The target is a eukaryotic glutaredoxin domain-containing protein.

Target sequence: MVFSKSYCPYCKATKTLLRDMNATFEVYELDKESDGSAIQDALEEISNQRTVPNVFIGQKHIGGNSDLQALKKTALPGMLQKANAL

Starting nanobody, numbered sequentially along the chain: EVQLVESGGGLVQPGGSLRLSCVGSGRTSGILAMGWYRQAPGQEPEFLARIAGRSRLEYADSVKGRFTISRDLAKSTVYLQMDYLKPEDTAVYYCNAFNLGLRRKAWGQGTQVTVSS

The two are predicted to dock like this:
């Protein structure tokens, strides 16, 4: 699950990484949803991260784009497989 | 997945009160927000109230001061306390939930509230 804002370059980079890995993922565009601000507040409570992209795999908080990019050649494929996203 | 069941609707006199319940079942541990909407026949759905995380509350202006959303922290249950009910509050009331990992928000089947003499 990728919590995103439609205009954000780092959100685009995260989506591109996951797409290039052929991962199955859902996107929630906080700037386009009426509850976006409320959901962002809830995300900050559970993850300590208010920024986008805010990425969850198998309901586990992974982090932002830099966190995902750092994991792409190591743990990320295994995390995606465990979540049935590959 | 999450399944939601609303209850507590019925017929009530103007000025009266009702308390709606929305009980979640299934994979409820990832619920980020729950909310209440209503829809009268031939009308668009209307947002009423939302609780997100531990303490983020939102109310539509049309119900502020009369409706109170709350939750049971031990359960995936949200309540809507409705006071000073008016005939224009007559509608089917729906709850929804946002859960991590769901493609779409979960919705209940609705409960009828009728405010009439």
């Amino acid at each position: 699950m990728v919590f995103s804002k439609s205009y954000c370059p780092y959100c685009k980079a995260t989506k591109t990484l996951l797409r290039d890995m052929n991962a199955t993922f859902e996107v929630y565009e906080l700037d386009k949803e009426s509850d976006g601000s409320a959901i962002q507040d809830a995300l900050e409570e559970i993850s300590n991260q208010r920024t986008v992209p805010n990425v969850f795999i198998g309901q586990k908080h992974i982090g932002g784009n830099s966190d995902l990019q750092a994991l792409k050649k190591t743990a990320l494929p295994g995390m995606l497989q465990k979540a049935n996203a590959l | 997945e999450v399944q939601l069941v609303e209850s507590g609707g019925g017929l009530v006199q103007p000025g009266g009160s009702l308390r709606l319940s929305c009980v979640g079942s299934g994979r409820t541990s990832g619920i980020l927000a729950m909310g209440w909407y209503r829809q009268a026949p031939g009308q668009e759905p209307e947002f009423l109230a939302r609780i997100a995380g531990r303490s983020r509350l939102e109310y539509a202006d049309s119900v502020k001061g009369r409706f109170t959303i709350s939750r049971d922290l031990a359960k995936s249950t949200v309540y809507l306390q409705m006071d000073y009910l008016k005939p224009e509050d007559t509608a089917v009331y729906y709850c929804n939930a946002f859960n991590l990992g769901l493609r779409r928000k979960a919705w209940g089947q609705g409960t009828q509230v009728t405010v009439s003499s």

Every structure and binding outcome here comes from computation, not from experiment.

Trial 1. With the starting binder as the reference, what happens when Leu32 in CDR1 and Leu100 in CDR3 both change to Phe?

Result: Computed binding goes down sharply, so the reference stays. Leu32 lay against the target's helical Ile39, Ala42, Leu43 and Ile46, and Leu100 against its strand residues Phe3 and Phe56. The variant cannot be placed reliably; the larger rings may crowd this hydrophobic surface.

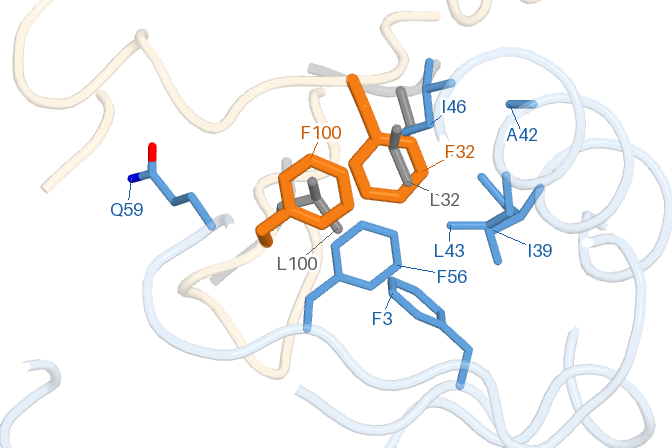
Leu32 to Phe and Leu100 to Phe near target Phe3, Ile39, Leu43 and Phe56, with old side chains gray, new ones orange and target residues blue. Here and below, any dashes link polar atoms that lie close in one sampled model; the discussion ignores those that don't recur across predictions.

Trial 2. How does the binder fare with Glu58 to Phe in CDR2 and Leu100 to Ile?

Result: The pair is predicted to be very damaging and is dropped. Glu58 only grazed the target's Ala38, whereas Leu100 met two aromatic rings. No dependable complex emerges, leaving the cause unclear.

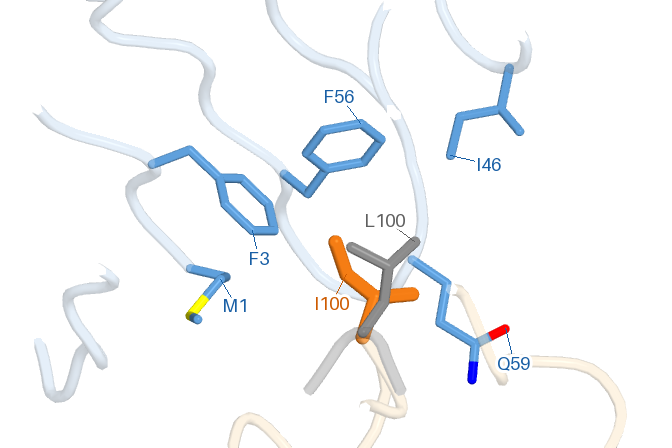
Leu100 to Ile near target Phe3, Ile46 and Phe56.

Trial 3. What about Ala52 to Phe in CDR2, together with Leu100 to Phe?

Result: This is computed to be unfavorable, and the reference stands. Ala52 rested on the target's Ala38, where a ring may lack room, but the variant's binding position is too uncertain to tell.

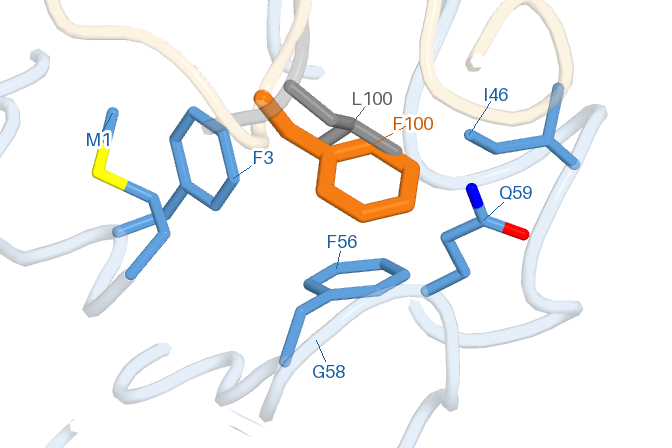
Leu100 to Phe near target Phe3, Phe56 and Gln59.

Trial 4. What follows from Arg54 to Tyr and Arg56 to Ile, both in CDR2?

Result: The changes are predicted to be tolerated, without gain, and are not kept. Tyr54 retains a backbone hydrogen bond to the target's Glu45 and reaches Ile46. Ile56 gives up arginine's hydrogen bond to target Ser37 and salt bridge with Asp41, packing against Ala38, Asp41 and Glu45. New hydrogen bonds, from binder Ser55 to Glu45 and binder Ser29 to target Gln59, may compensate.

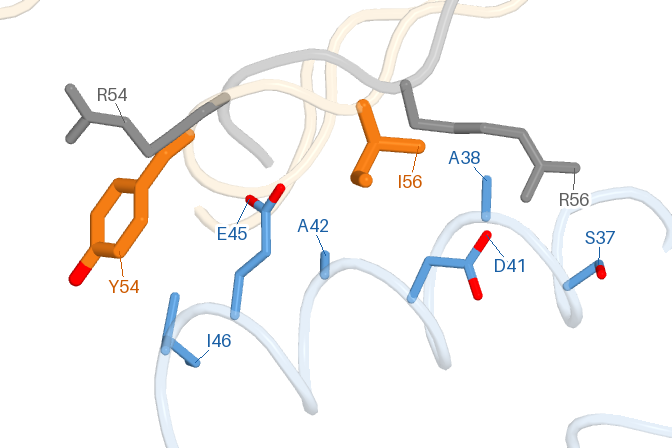
Arg54 to Tyr and Arg56 to Ile near target Ser37, Asp41, Glu45 and Ile46.

Trial 5. What if Arg56 to Ile comes with Leu102 to Ser in CDR3?

Result: Computed binding goes up, and this becomes the reference. Ile56 again trades the salt bridge for packing, and binder Ser29 and Ser55 gain hydrogen bonds. Leu102 had no lasting contact, while Ser102 brushes the target's Met1 and Glu26. Next door, binder Arg103 exchanges its salt bridge with Glu26 for a backbone hydrogen bond. Neither change can be credited alone.

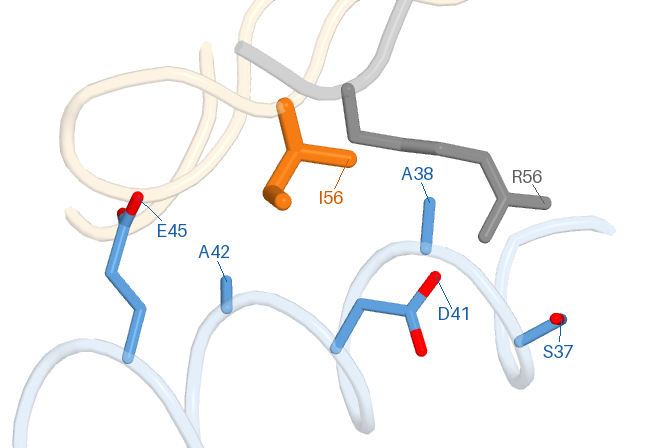
Arg56 to Ile near target Ala38, Asp41 and Glu45.

Trial 6. What is the effect of Arg50 to Asn in CDR2 with Phe98 to Ile in CDR3?

Result: Both are discarded, as the pair is predicted to be very harmful. Arg50 lay against the target's Asp35, and Phe98 against Phe3, Tyr28 and Ile39. Shortening both may remove too much support, though there is no trustworthy model to confirm it.

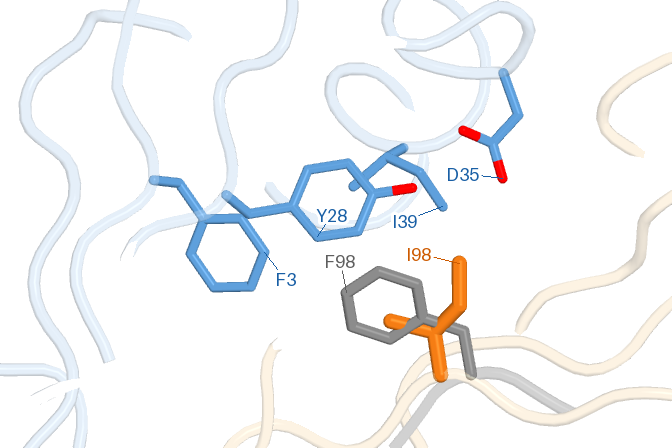
Phe98 to Ile near target Phe3, Tyr28 and Ile39.

Trial 7. How does Phe98 to Leu do alone?

Result: It is predicted to be advantageous and joins the reference. Leu98 keeps the target's Tyr28 and Ile39 but releases Phe3, which binder Leu32 now reaches. Binder Leu100 adds target Ile46 and Arg103 adds Val27, although Lys105 loses a hydrogen bond to Tyr28. The smaller hydrophobic side chain probably lets its neighbors settle closer.

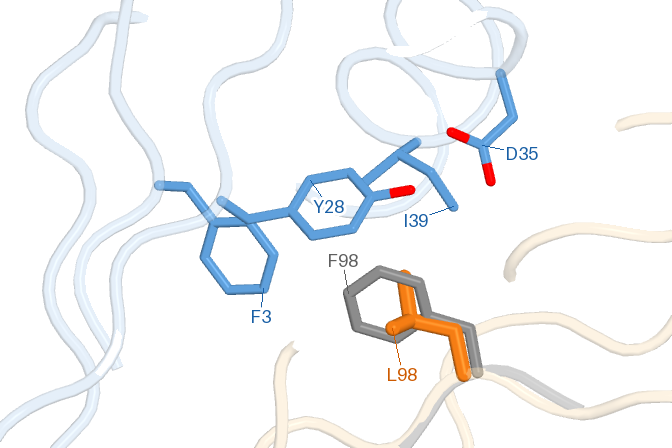
Phe98 to Leu near target Phe3, Tyr28 and Ile39.

Trial 8. Does it matter if Ile56 changes to Leu?

Result: Computed binding goes down, so Ile56 stays. Leucine still touches the target's Asp41 and Glu45 but shifts from Ala38 to Ala42, and binder Ser55 loses its backbone hydrogen bond to Glu45. The different branching may seat the loop less well.

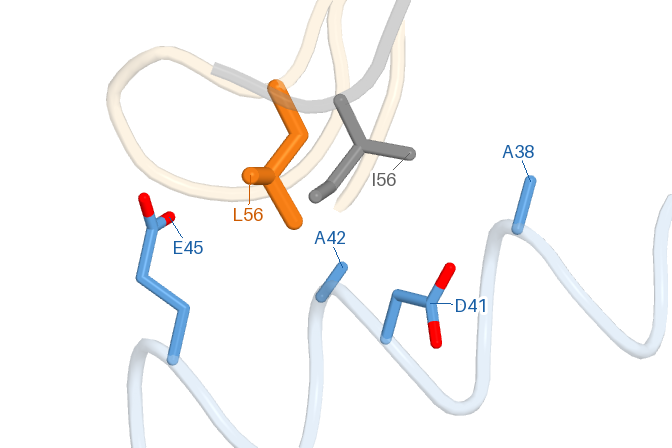
Ile56 to Leu near target Ala38, Asp41, Ala42 and Glu45.

Trial 9. What comes of Ile56 to Arg with Asn99 to Ser in CDR3?

Result: The combination is computed to be favorable and becomes the reference. Arg56 recovers its hydrogen bond to the target's Ser37 and salt bridge with Asp41, while binder Ser29 and Ser55 lose their hydrogen bonds. Ser99 skims target Met1 but, unlike asparagine, not Gln59, which binder Leu100 now contacts. Arginine suits this acidic helix, but it was also removed in an improving pair, so Ser99 may matter too.

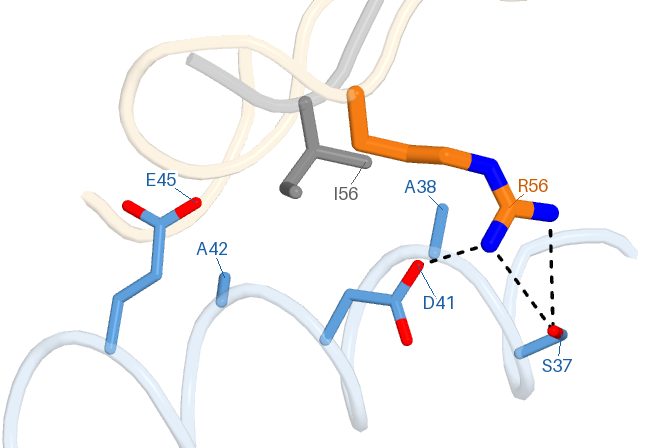
Ile56 to Arg near target Ser37, Ala38 and Asp41.

Trial 10. What do Ser55 to Asn in CDR2 and Lys105 to His in CDR3 do?

Result: They are predicted to be harmless but no better, and the reference holds. Asn55 loses serine's faint touch on the target's Glu45. His105 replaces a salt bridge with target Asp35 by a hydrogen bond and leans on Tyr28, plausibly an even trade.

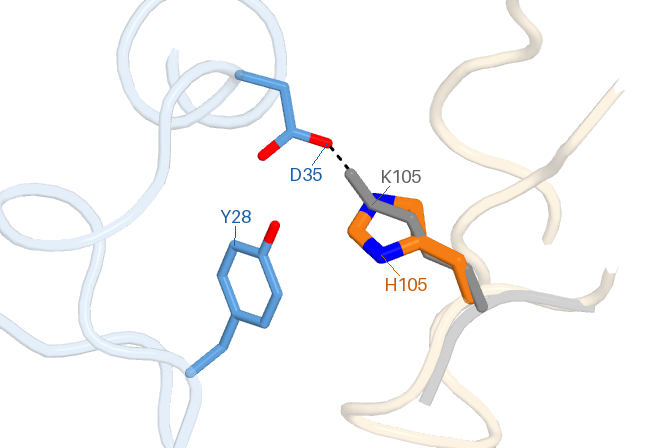
Lys105 to His near target Tyr28 and Asp35.

Trial 11. What happens with Arg103 to Asp in CDR3?

Result: Computed binding goes down steeply, and Arg103 is retained. Aspartate still touches the target's Met1 and Glu26, but the backbone hydrogen bond to Glu26 disappears. Two negative charges now sit close together and probably repel.

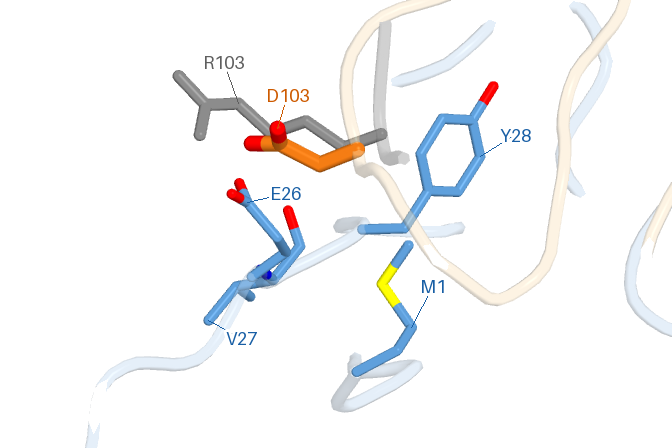
Arg103 to Asp near target Met1 and Glu26.

Trial 12. How do Gly30 to Leu in CDR1 and Arg56 to Leu fare?

Result: The pair is computed to be strongly unfavorable and is set aside. Leu30 presses on the target's Gln59, which glycine hardly reached, and binder Leu100 loses that contact. Leu56 lies against target Asp41 and Glu45 without arginine's salt bridge or hydrogen bond. Either loss could contribute.

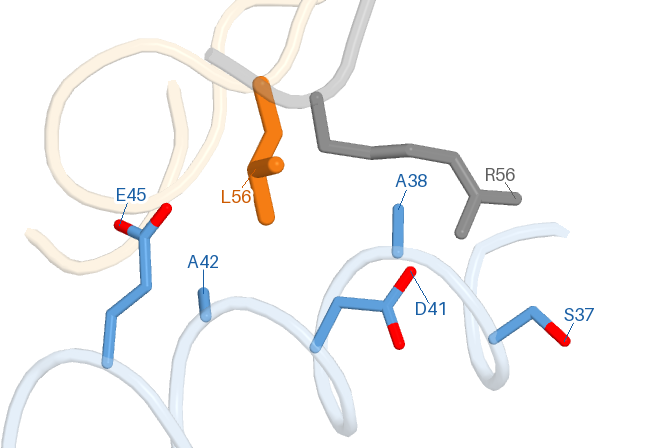
Arg56 to Leu near target Ser37, Asp41 and Glu45.

Trial 13. What about Arg50 to Phe with Arg103 to Lys?

Result: A large drop in computed binding leaves the reference in place. Lys103 preserves arginine's contacts with the target's Met1 and Glu26. Phe50 keeps target Asp35 and adds Ala38, but binder Leu32 loses Ile39. That shift, or the missing positive charge beside Asp35, may be responsible, though lysine cannot be cleared.

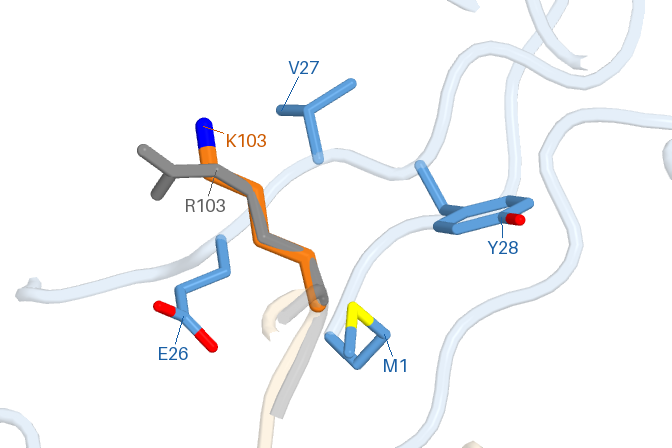
Arg103 to Lys near target Met1 and Glu26.

Trial 14. What results from Arg54 to Leu and Ser55 to Asp?

Result: These changes are predicted to be harmful and are not adopted. Leu54 maintains the backbone hydrogen bond to the target's Glu45. However, a positive charge is gone and Asp55 brings a negative one near that glutamate, suggesting repulsion.

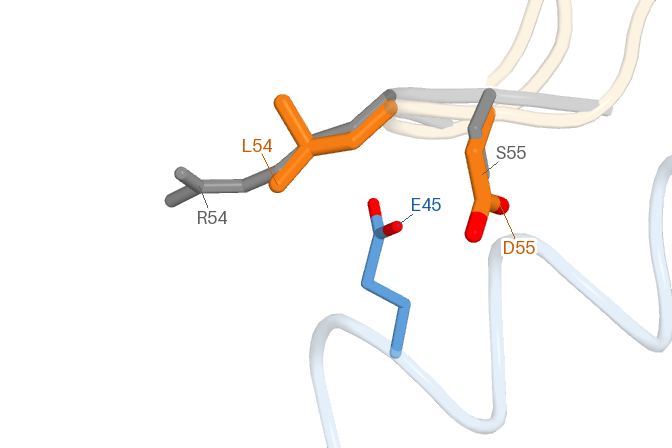
Arg54 to Leu and Ser55 to Asp near target Glu45.

Trial 15. What if CDR1 takes Leu32 to Phe and Ala33 to Trp?

Result: The reference stays, since the pair is predicted to be severely damaging. Phe32 adds the target's Ile46, and Trp33 covers Asp35, Ala38 and Ile39, where alanine only grazed Ile39. Despite new hydrogen bonds elsewhere, binder Arg50 loses its packing on Asp35, and Ala52 and Arg56 lose theirs on Ala38. The added bulk seems to displace CDR2.

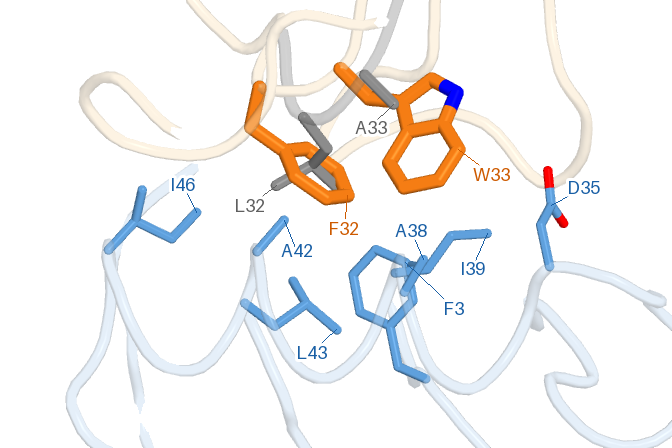
Leu32 to Phe and Ala33 to Trp near target Asp35, Ala38, Ile39 and Ile46.

Trial 16. What does Leu98 to Gly do?

Result: Computed binding goes down, so leucine remains. Glycine gives up the packing on the target's Tyr28 and Ile39, probably leaving a gap that binder Lys105's regained hydrogen bond to Tyr28 cannot offset.

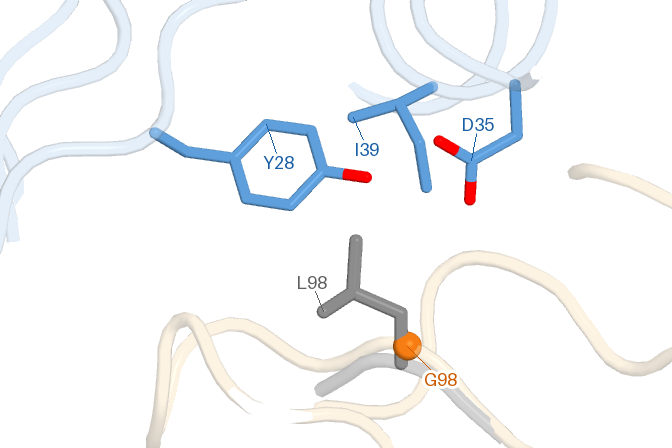
Leu98 to Gly near target Tyr28 and Ile39.

Trial 17. How about Ser102 to Phe with Arg103 to Gln?

Result: This is computed to be highly unfavorable and is not kept. Phe102 only skims the target's Met1, losing serine's light touch on Glu26. Gln103 still meets Glu26 but loses Met1, the backbone hydrogen bond and the positive charge, which likely loosens this edge.

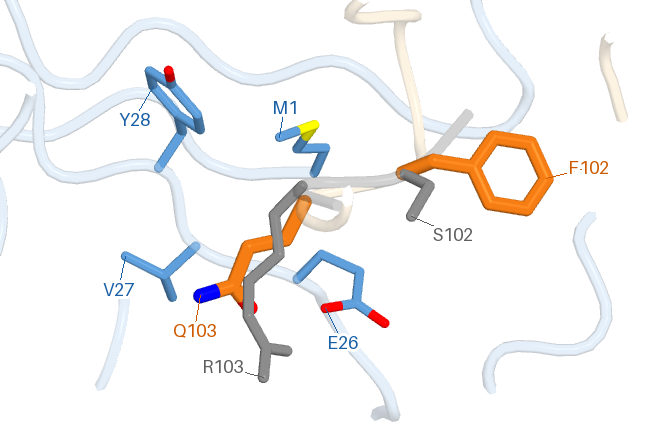
Ser102 to Phe and Arg103 to Gln near target Met1 and Glu26.

Trial 18. What follows from Arg54 to Lys with Leu100 to Phe?

Result: The pair is predicted to be damaging, and the reference is unchanged. Lys54 keeps the backbone hydrogen bond to the target's Glu45 and adds packing there. Phe100 holds target Phe3, Phe56 and Gln59 but loses Ile46. Every variant with Phe100 fares worse, hinting at a poor fit, although it is never tested alone.

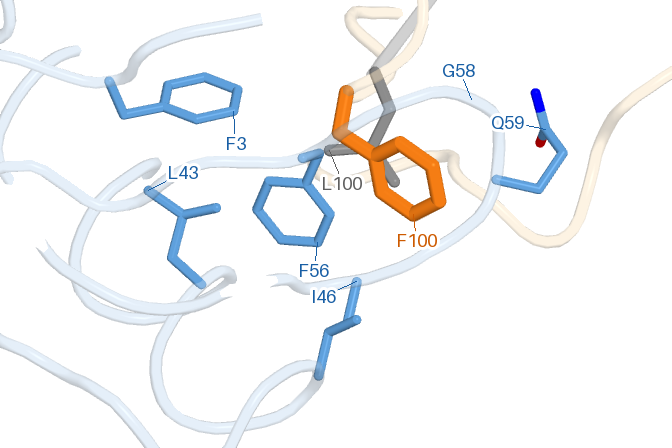
Leu100 to Phe near target Phe3, Ile46, Phe56 and Gln59.

The best design comes from trial 9 and carries Phe98 to Leu, Asn99 to Ser and Leu102 to Ser. Its interface is modelled with confidence, and its predicted binding is far better than that of the starting design.

Final sequence: EVQLVESGGGLVQPGGSLRLSCVGSGRTSGILAMGWYRQAPGQEPEFLARIAGRSRLEYADSVKGRFTISRDLAKSTVYLQMDYLKPEDTAVYYCNALSLGSRRKAWGQGTQVTVSS

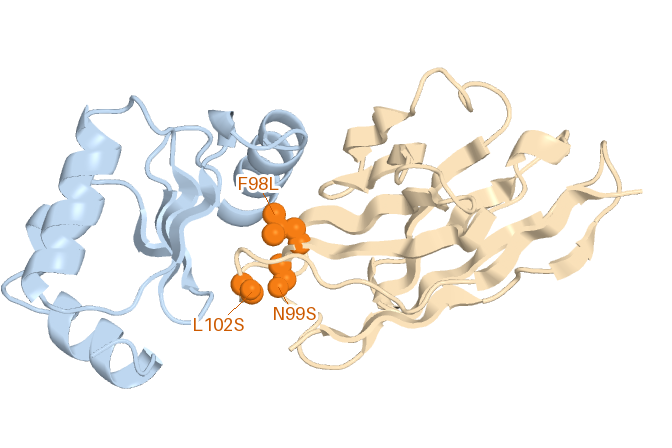
The whole final complex, with the target pale blue, the binder pale orange and the side chains that differ from the start as orange spheres.

The predictions favor leucines at binder positions 32, 98 and 100, covering the target's hydrophobic patch of Phe3, Tyr28, Ile39, Leu43, Ile46 and Phe56. The evidence is cleanest at 98, where leucine beats phenylalanine and glycine is too little.

Around that patch, they favor positive residues facing the target's acids: Arg103 at Glu26, Arg56 at Asp41, and Arg50 and Lys105 at Asp35. Isoleucine at 56 and histidine at 105 also appear workable. Binder position 54 holds target Glu45 through its backbone with varied side chains, and small serines at 99 and 102 accompany predicted gains.

The predictions argue against aspartate facing the target's Glu26 or Glu45, and against leucine at binder position 56. Aromatic bulk at 32, 33, 50, 52 or 100 also looks best avoided, although those changes are seen only in pairs.